Client: The target is an anti-sigma factor antagonist from Actinomycetota: MRGNPSPLNIVESRERTRTRVQLQGELDIATVPAVAERLHRLRDRHENVVLDLDELDFIDVRGMRLVLAAADDARRDGWSLAVTRGSRAVRLLLEILGIDDHLPHDGRIP

The starting nanobody is: QVQLQESGGGLVQAGGSLRLSCAASGITFKDSALAWYRQTPGKQRERIAIILSGVSPLYVDSVKGRFTISRDDAKNTMYLQMNSLIPEDTAVYYCNLVSFPRRGFEQFWGRGTQVTVSS

The predicted pose of the binder on its target:
């Protein structure tokens, strides 16, 4: 294998009315700052964002905290943010914490 | 070893207020998810509030606007302020902590404290 891959890859793509931000790999204390910065820029540009968690291999409570903070920020400021239901790792954490109903899935903002 | 101890339960008249506390030993709250659950006889425990550092707390609809979860990391203690209590709030209230050692998780529960709201 050549080089060490990043523990997180952020793939931004433009959909018809939305910008999809797909996270691939691990979302934890080491990788949260890069995601936070990307989301802040999209919010400042008033982009309609889908945060796509379907390719996360791992997420911990700090990663989930970032997602919940973004959802709270969107609700408070009227920013359009949707969050996919996520990979198996994400769904397990949501089940453990019992908070799946509190995320803005499919464009519904709480 | 990790221990959670609830306190502050008791008997209160409808419309009253009560403040529950959950003190932890053997673990710190910093990187943990903290929640309050309640349970009435014959029913499953219901998570009524959860707090992670840096975000607005989450509540079930039945307690929104009346209950406030908070934390004091210096005292390693979580709180539940319960206002405008109604008889339906009568239950045993449990403190819950989920920690994330390495790539797993562990759950810890308190023994519970009884809250009884009289009409």
């Amino acid at each position: 294998m050549r080089g060490n891959p990043s523990p997180l890859n952020i793939v931004e793509s433009r959909e018809r009315t939305r910008t999809r931000v797909q996270l691939q790999g691990e979302l934890d204390i080491a990788t949260v700052p890069a995601v936070a910065e990307r989301l802040h820029r999209l919010r400042d540009r008033h982009e309609n964002v889908v945060l796509d968690l379907d390719e996360l291999d791992f997420i911990d409570v700090r990663g989930m905290r970032l997602v919940l903070a973004a959802a709270d920020d969107a609700r408070r400021d009227g920013w359009s943010l949707a969050v996919t239901r996520g990979s198996r790792a994400v769904r397990l954490l949501l089940e453990i914490l019992g908070i799946d109903d509190h995320l803005p899935h499919d464009g519904r903002i709480p | 070893q990790v221990q959670l101890q609830e306190s502050g339960g008791g008997l209160v008249q409808a419309g009253g207020s009560l403040r529950l506390s959950c003190a932890a030993s053997g673990i710190t709250f910093k990187d943990s998810a903290l929640a309050w659950y309640r349970q009435t006889p014959g029913k499953q425990r219901e998570r009524i509030a959860i707090i992670l550092s840096g975000v607005s707390p989450l509540y079930v609809d039945s307690v929104k606007g009346r209950f406030t979860i908070s934390r004091d990391d210096a005292k390693n203690t979580m709180y539940l302020q319960m206002n405008s209590l109604i008889p339906e709030d009568t239950a045993v209230y449990y403190c819950n902590l989920v920690s994330f050692p390495r790539r797993g998780f562990e759950q810890f529960w308190g023994r519970g404290t009884q809250v009884t709201v009289s009409s």

Consultant: All structures and binding outcomes here are computed predictions, with no measurements behind them.

Client: Numbering sequentially along each chain, would you keep or drop the nanobody variant S53R+V55L+F100N?

Consultant: Either way; predicted binding doesn't shift, so the starting design remains the current lead. In CDR2, Arg53 retains a backbone hydrogen bond to target Arg65 but brings like charges together, while Leu55 adds contact with target Ala69. In CDR3, Asn100 trades phenylalanine's contact with target Leu93 for a hydrogen bond to the Ile59 backbone. Gains and losses may cancel.

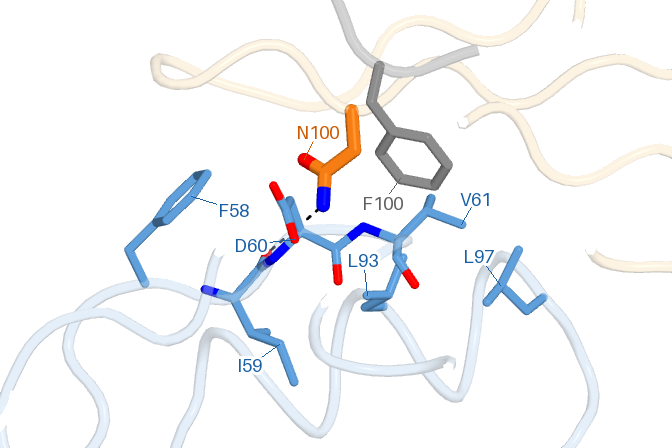
F100N near target Ile59, Val61 and Leu93, with the old side chain gray, the new one orange and target residues blue. Dashes in these pictures mark polar contacts in a single prediction; only those that persist from model to model count as bonds in the text.

Client: Assess whether S53E+S56Y+F105V damages binding.

Consultant: It doesn't; modelled binding is stable. Glu53 forms a salt bridge with target Arg62, Tyr56 rests against target Arg65 and Ala69, and Val105 still meets target Ile96. The new contacts bring no net gain, and the current lead stands.

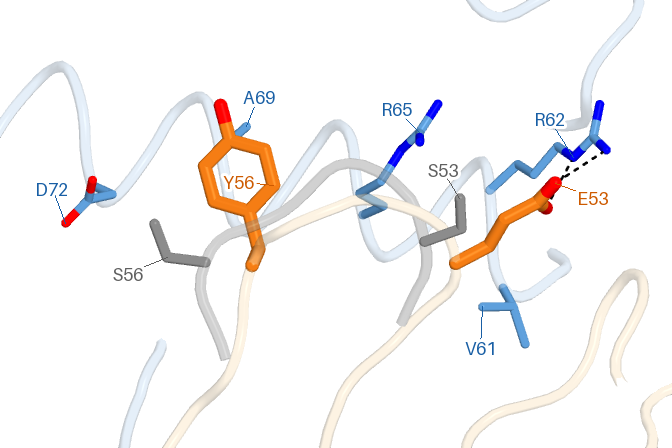
S53E+S56Y near target Arg62, Arg65 and Ala69, with the old binder laid onto the new pose.

Client: Does L58F sacrifice binding strength?

Consultant: No, predicted strength is preserved, though the mutation isn't adopted. Like leucine, this CDR2 phenylalanine touches target Leu68, Ile99 and His102, so either hydrophobic side chain seems to serve here.

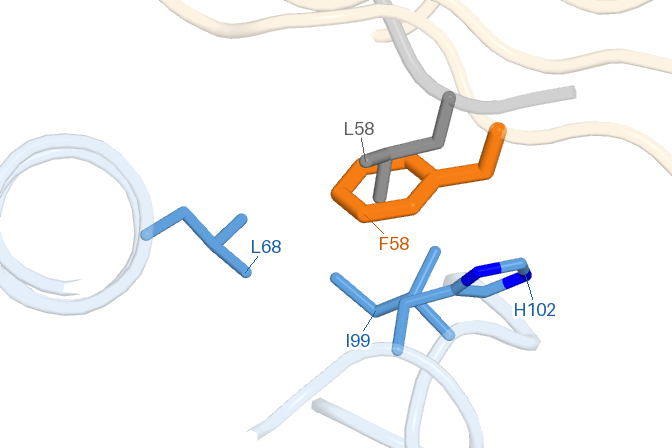
L58F beside target Leu68, Ile99 and His102.

Client: Would you keep L52A+L58Y+F105Q?

Consultant: Drop it; predicted binding suffers badly, and no reliable pose emerges. Binder Leu52 lay against target Val61, Arg65 and Leu68, and Phe105 against Ile96. Shrinking one and making the other polar plausibly strips hydrophobic contact, but Tyr58 may contribute too.

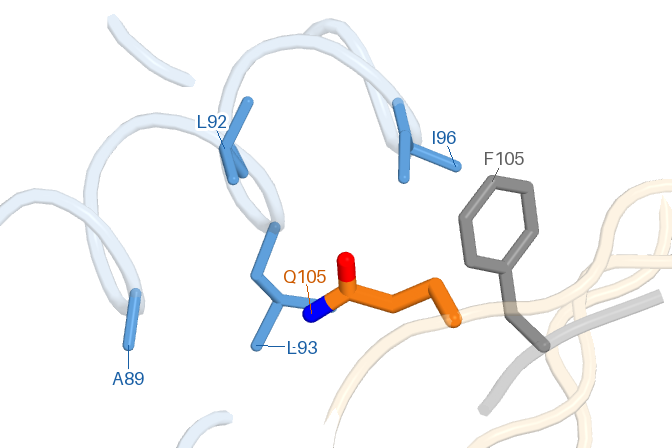
F105Q with target Leu92, Leu93 and Ile96.

Client: Assess whether D31S+R103K damages binding.

Consultant: It does; computed binding suffers, leaving the pose uncertain. Asp31 in CDR1 paired with target Arg62, and Arg103 in CDR3 with target Glu26. Serine removes a charge whereas lysine keeps one, so I suspect D31S, without being able to separate them.

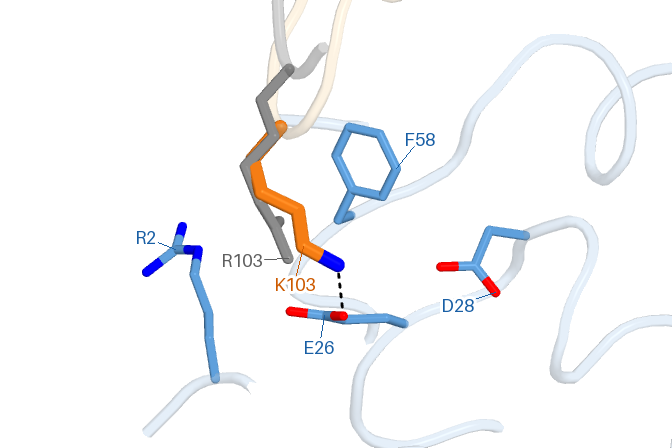
R103K near target Glu26 and Phe58.

Client: Does F100L sacrifice strength?

Consultant: No, modelled strength holds. Leu100 still covers target Val61 and Leu93, suggesting that an aromatic ring is optional, although some contacts elsewhere loosen. The current lead keeps Phe100.

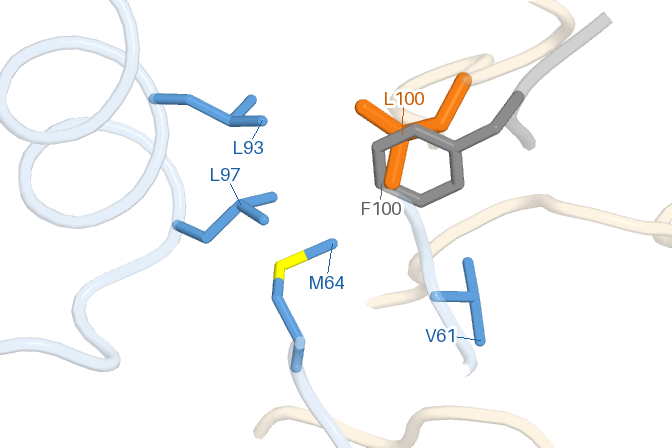
F100L against target Val61 and Leu93.

Client: Keep or drop S56R+F105Y?

Consultant: Keep it; predicted binding improves, making this the current lead. Tyr105 reaches target Leu92 as well as Ile96. Ser56 only grazed target Asp72, and Arg56 now sits near target Arg76, an unfavorable charge pairing. The wider hydrophobic contact could explain the gain, but neither mutation is isolated.

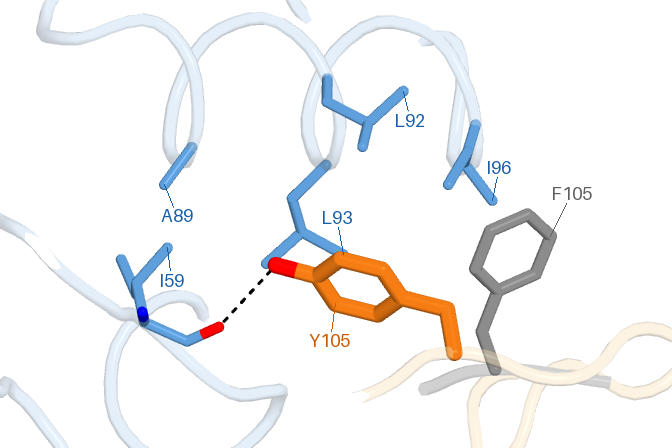
F105Y beside target Leu92 and Ile96.

Client: Assess whether L58P damages binding.

Consultant: It does, severely, and the prediction yields no dependable pose. Leu58 rested on target Ile99 and His102. Proline has less reach and lacks a backbone NH, so it probably loses that contact and may distort the binder's strand.

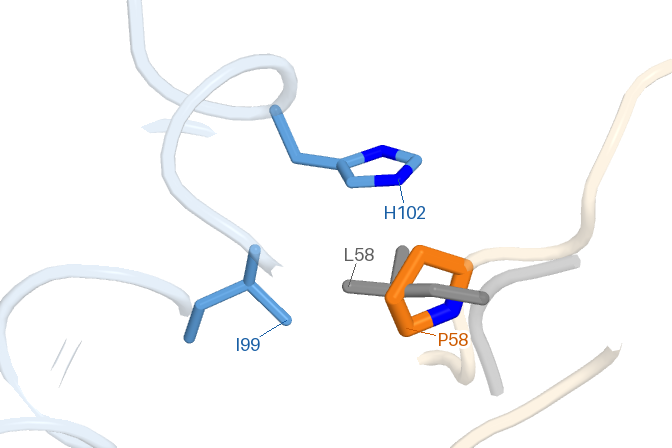
L58P with target Ile99 and His102.

Client: Does R103I+G104W sacrifice strength?

Consultant: Yes, predicted strength falls. Ile103 stays against target Phe58 but cannot form the salt bridge to Glu26. Trp104 only brushes Phe58, where glycine had no lasting contact. Either the lost charge or the added bulk could be responsible.

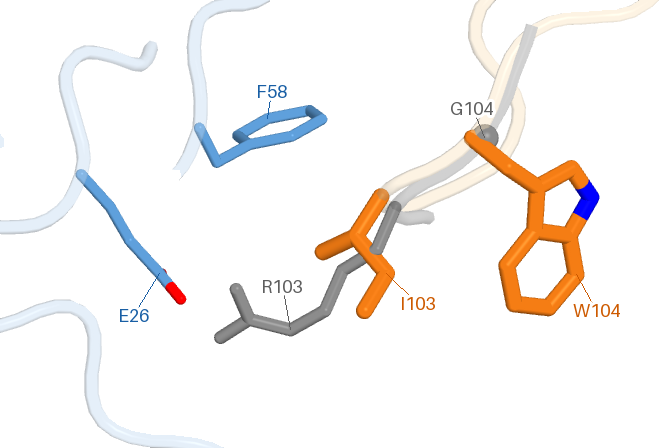
R103I+G104W near target Glu26 and Phe58.

Client: Would you keep R103G alone?

Consultant: Either way; computed binding doesn't move, and the current lead retains Arg103. Glycine gives up the bridge to target Glu26 and most contact with Phe58, so both appear dispensable. That points the previous step's loss toward Trp104 or the branched Ile103.

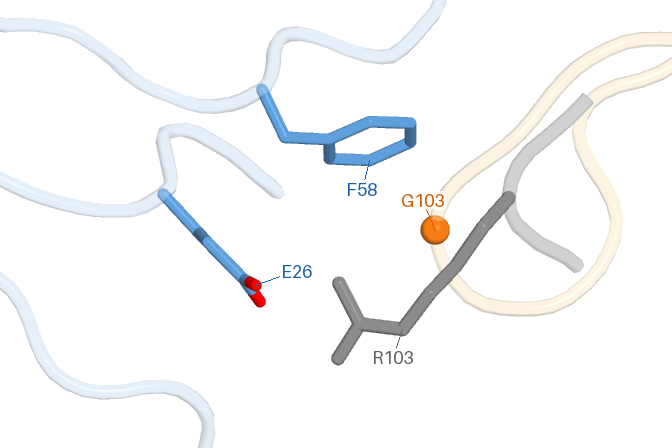
R103G with target Glu26 and Phe58.

Client: Assess whether D31N+G54Y+L58S damages binding.

Consultant: It does; predicted binding drops sharply, with no trustworthy pose. Asn31 lacks the charge that paired with target Arg62, Tyr54 adds bulk where glycine skimmed target Arg65, and Ser58 removes a hydrophobic partner for target Ile99 and His102. Any of these might be the cause.

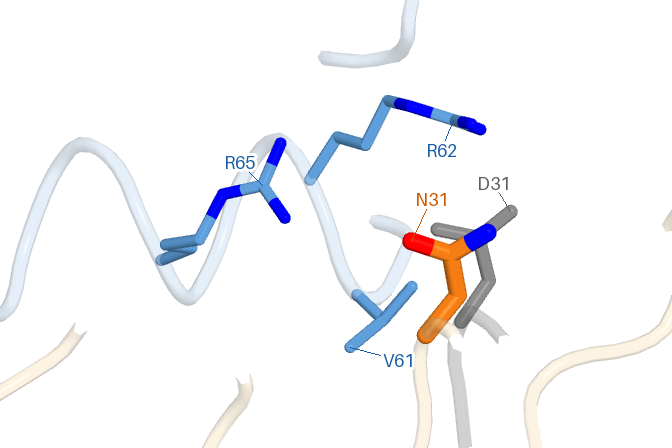
D31N near target Val61, Arg62 and Arg65.

Client: Does Y105K sacrifice strength?

Consultant: Yes, modelled strength declines. Lys105 still touches target Ile96 but no longer Leu92, and a charged, flexible side chain probably suits this hydrophobic surface less than a ring. Nearby, binder Arg102 takes over Arg103's contacts with target Glu26 and Phe58, hinting that CDR3 rearranges.

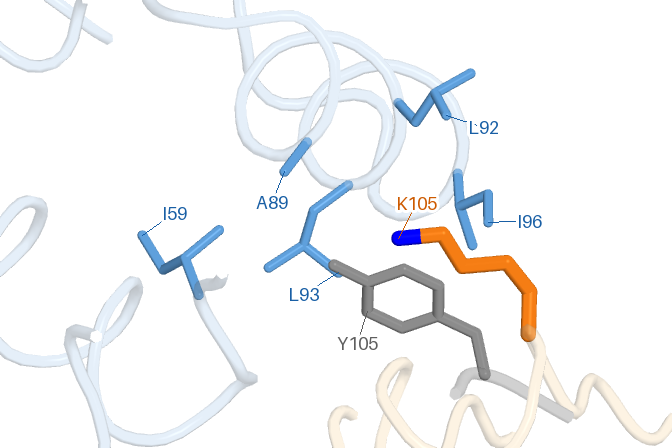
Y105K beside target Leu92 and Ile96.

Client: Keep or drop S53L?

Consultant: Keep it; predicted binding improves, and it joins the current lead. Leu53 makes the same backbone hydrogen bond to target Arg65 as serine. Elsewhere, binder Phe100 gains target Leu97 while binder Leu52 loses target Val61. These contacts don't clearly explain the gain.

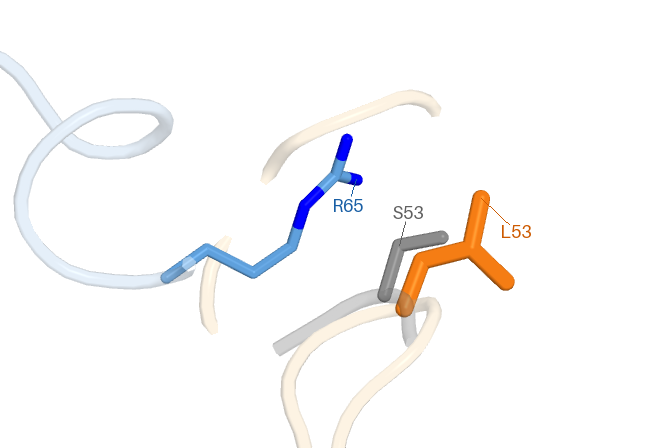
S53L next to target Arg65.

Client: Assess whether Q107M damages binding.

Consultant: It doesn't; expected binding is stable. Gln107 in CDR3 had no persistent contact, and methionine only grazes target Ile96, apparently too lightly to matter. The current lead is unchanged.

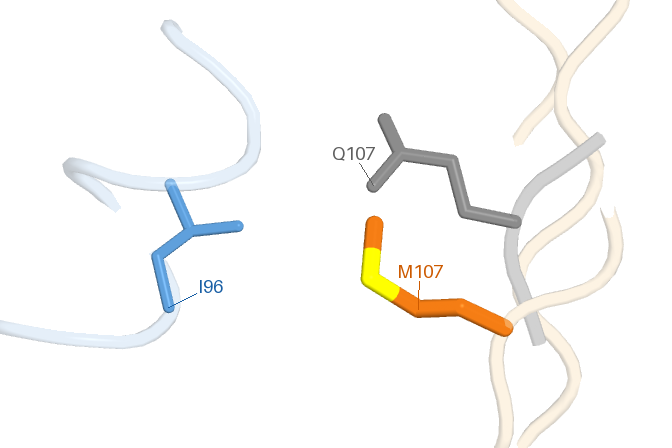
Q107M near target Ile96.

Client: Does R103G+G104S sacrifice strength?

Consultant: Yes, the predicted loss is large. The bridge to target Glu26 disappears, both new residues merely skim target Phe58, and binder Phe100 loses target Leu97. Since R103G alone was tolerated in an earlier lead, I suspect the loop needs the backbone freedom of Gly104.

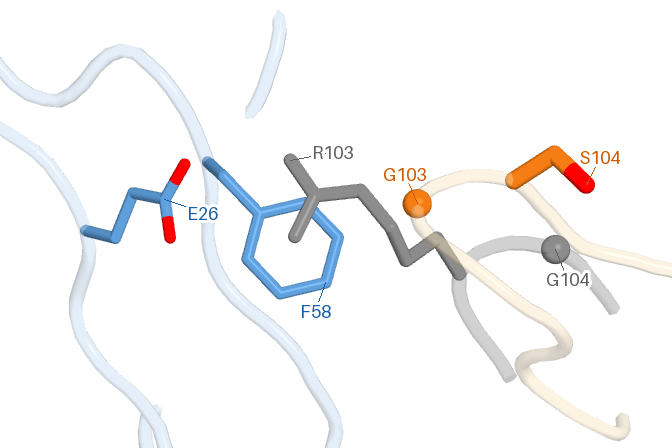
R103G+G104S near target Glu26 and Phe58.

Client: Would you keep I50W+Y105H+Q107R?

Consultant: Keep it; computed binding improves, so all three enter the current lead. Trp50 in CDR2 preserves isoleucine's contacts with target Leu97 and Ile99 and adds a hydrogen bond to the Leu97 backbone. His105 stays on target Ile96, whose backbone now bonds to Arg107. Binder Arg56 also gains a backbone hydrogen bond with target Asp72. These bonds plausibly help, though no single mutation can take the credit.

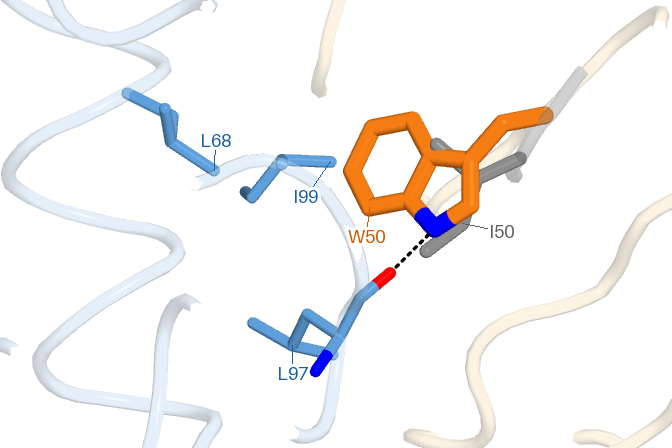
I50W against target Leu68, Leu97 and Ile99.

Client: Assess whether W50A+H105Y damages binding.

Consultant: It does; modelled binding suffers greatly. Ala50 loses both the hydrogen bond and the hydrophobic contact at target Leu97 and Ile99. Tyr105 still meets target Ile96 and served in earlier leads, so removing tryptophan is the likelier cause.

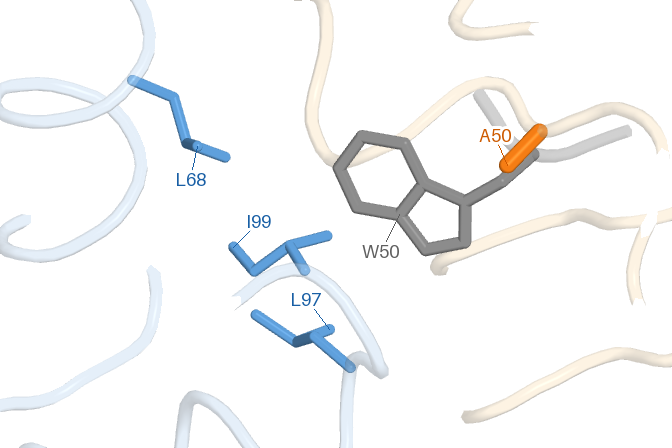
W50A with target Leu68, Leu97 and Ile99.

Client: Does A33V+G54E sacrifice strength?

Consultant: Yes, predicted strength falls steeply, even though Glu54 forms a salt bridge with target Arg65. Val33 in CDR1, like alanine, hardly reaches target Leu97. Binder Leu52 loses target Arg65, and binder Arg56 loses its bond to target Asp72. Replacing Gly54 may reshape CDR2, or valine may crowd its neighbors.

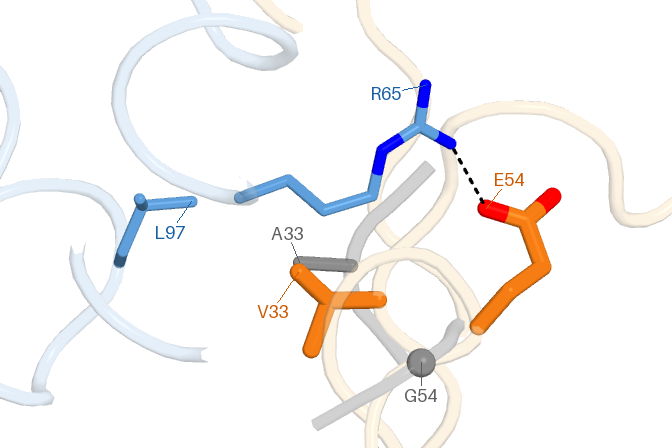
A33V+G54E near target Arg65 and Leu97.

Client: Keep or drop L58F on the current lead?

Consultant: Drop it; predicted binding suffers this time. Phe58 of the binder still touches target Ile99 and His102, but the bond from binder Arg56 to target Asp72 is lost. Perhaps the ring has less room now that Trp50 also leans on Ile99. A mutation tolerated in one design can be costly in another.

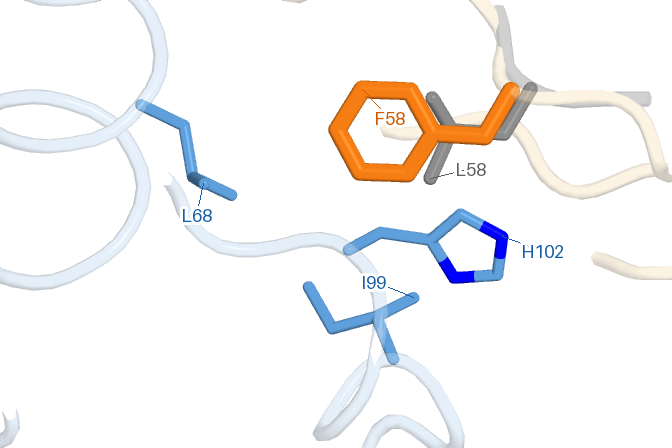
L58F on the current lead, near target Leu68, Ile99 and His102.

Client: Which design comes out best overall?

Consultant: The one carrying I50W+S53L+S56R+F105H+Q107R. It is predicted to bind far better than the start, with moderate confidence in its interface.

Its sequence is: QVQLQESGGGLVQAGGSLRLSCAASGITFKDSALAWYRQTPGKQRERIAWILLGVRPLYVDSVKGRFTISRDDAKNTMYLQMNSLIPEDTAVYYCNLVSFPRRGHERFWGRGTQVTVSS

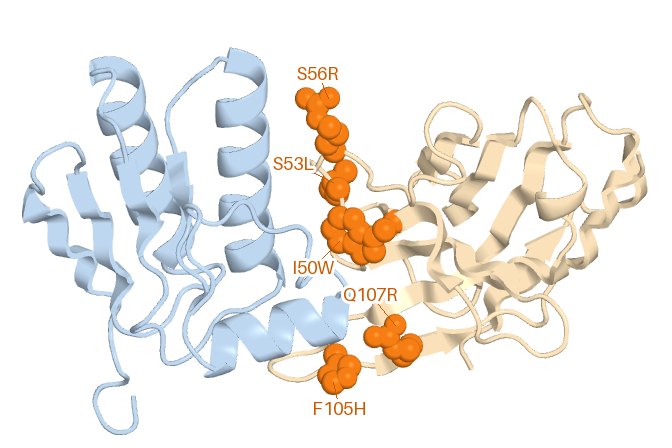
The final complex, with the target pale blue, the binder pale orange and side chains that differ from the start as orange spheres.

Client: So what does this target want from a binder?

Consultant: The predictions favor hydrophobic cover for the target's helical Val61, Leu68, Leu93, Ile96 and Leu97, and for Ile99 in the adjoining loop. The binder supplies it through a large side chain at 50, leucines at 52 and 58, Val55, phenylalanine or leucine at 100, and preferably a ring at 105.

Around that core, they favor hydrogen bond donors facing the target's backbone: framework Arg47 at Leu97 and Gly98, Trp50 at Leu97, and Arg107 at Ile96. Leucine is preferred to serine at binder position 53, for unclear reasons. An acidic residue at 31, facing target Arg62 and Arg65, looks worth keeping, although it never changes alone. The salt bridge to target Glu26 seems optional, and new salt bridges don't guarantee a gain.

They argue against proline at binder position 58, or phenylalanine there in the final design, and against lysine at 105. On the evidence of combined mutations only, they also discourage shrinking positions 50 or 52 and replacing Gly54 or Gly104.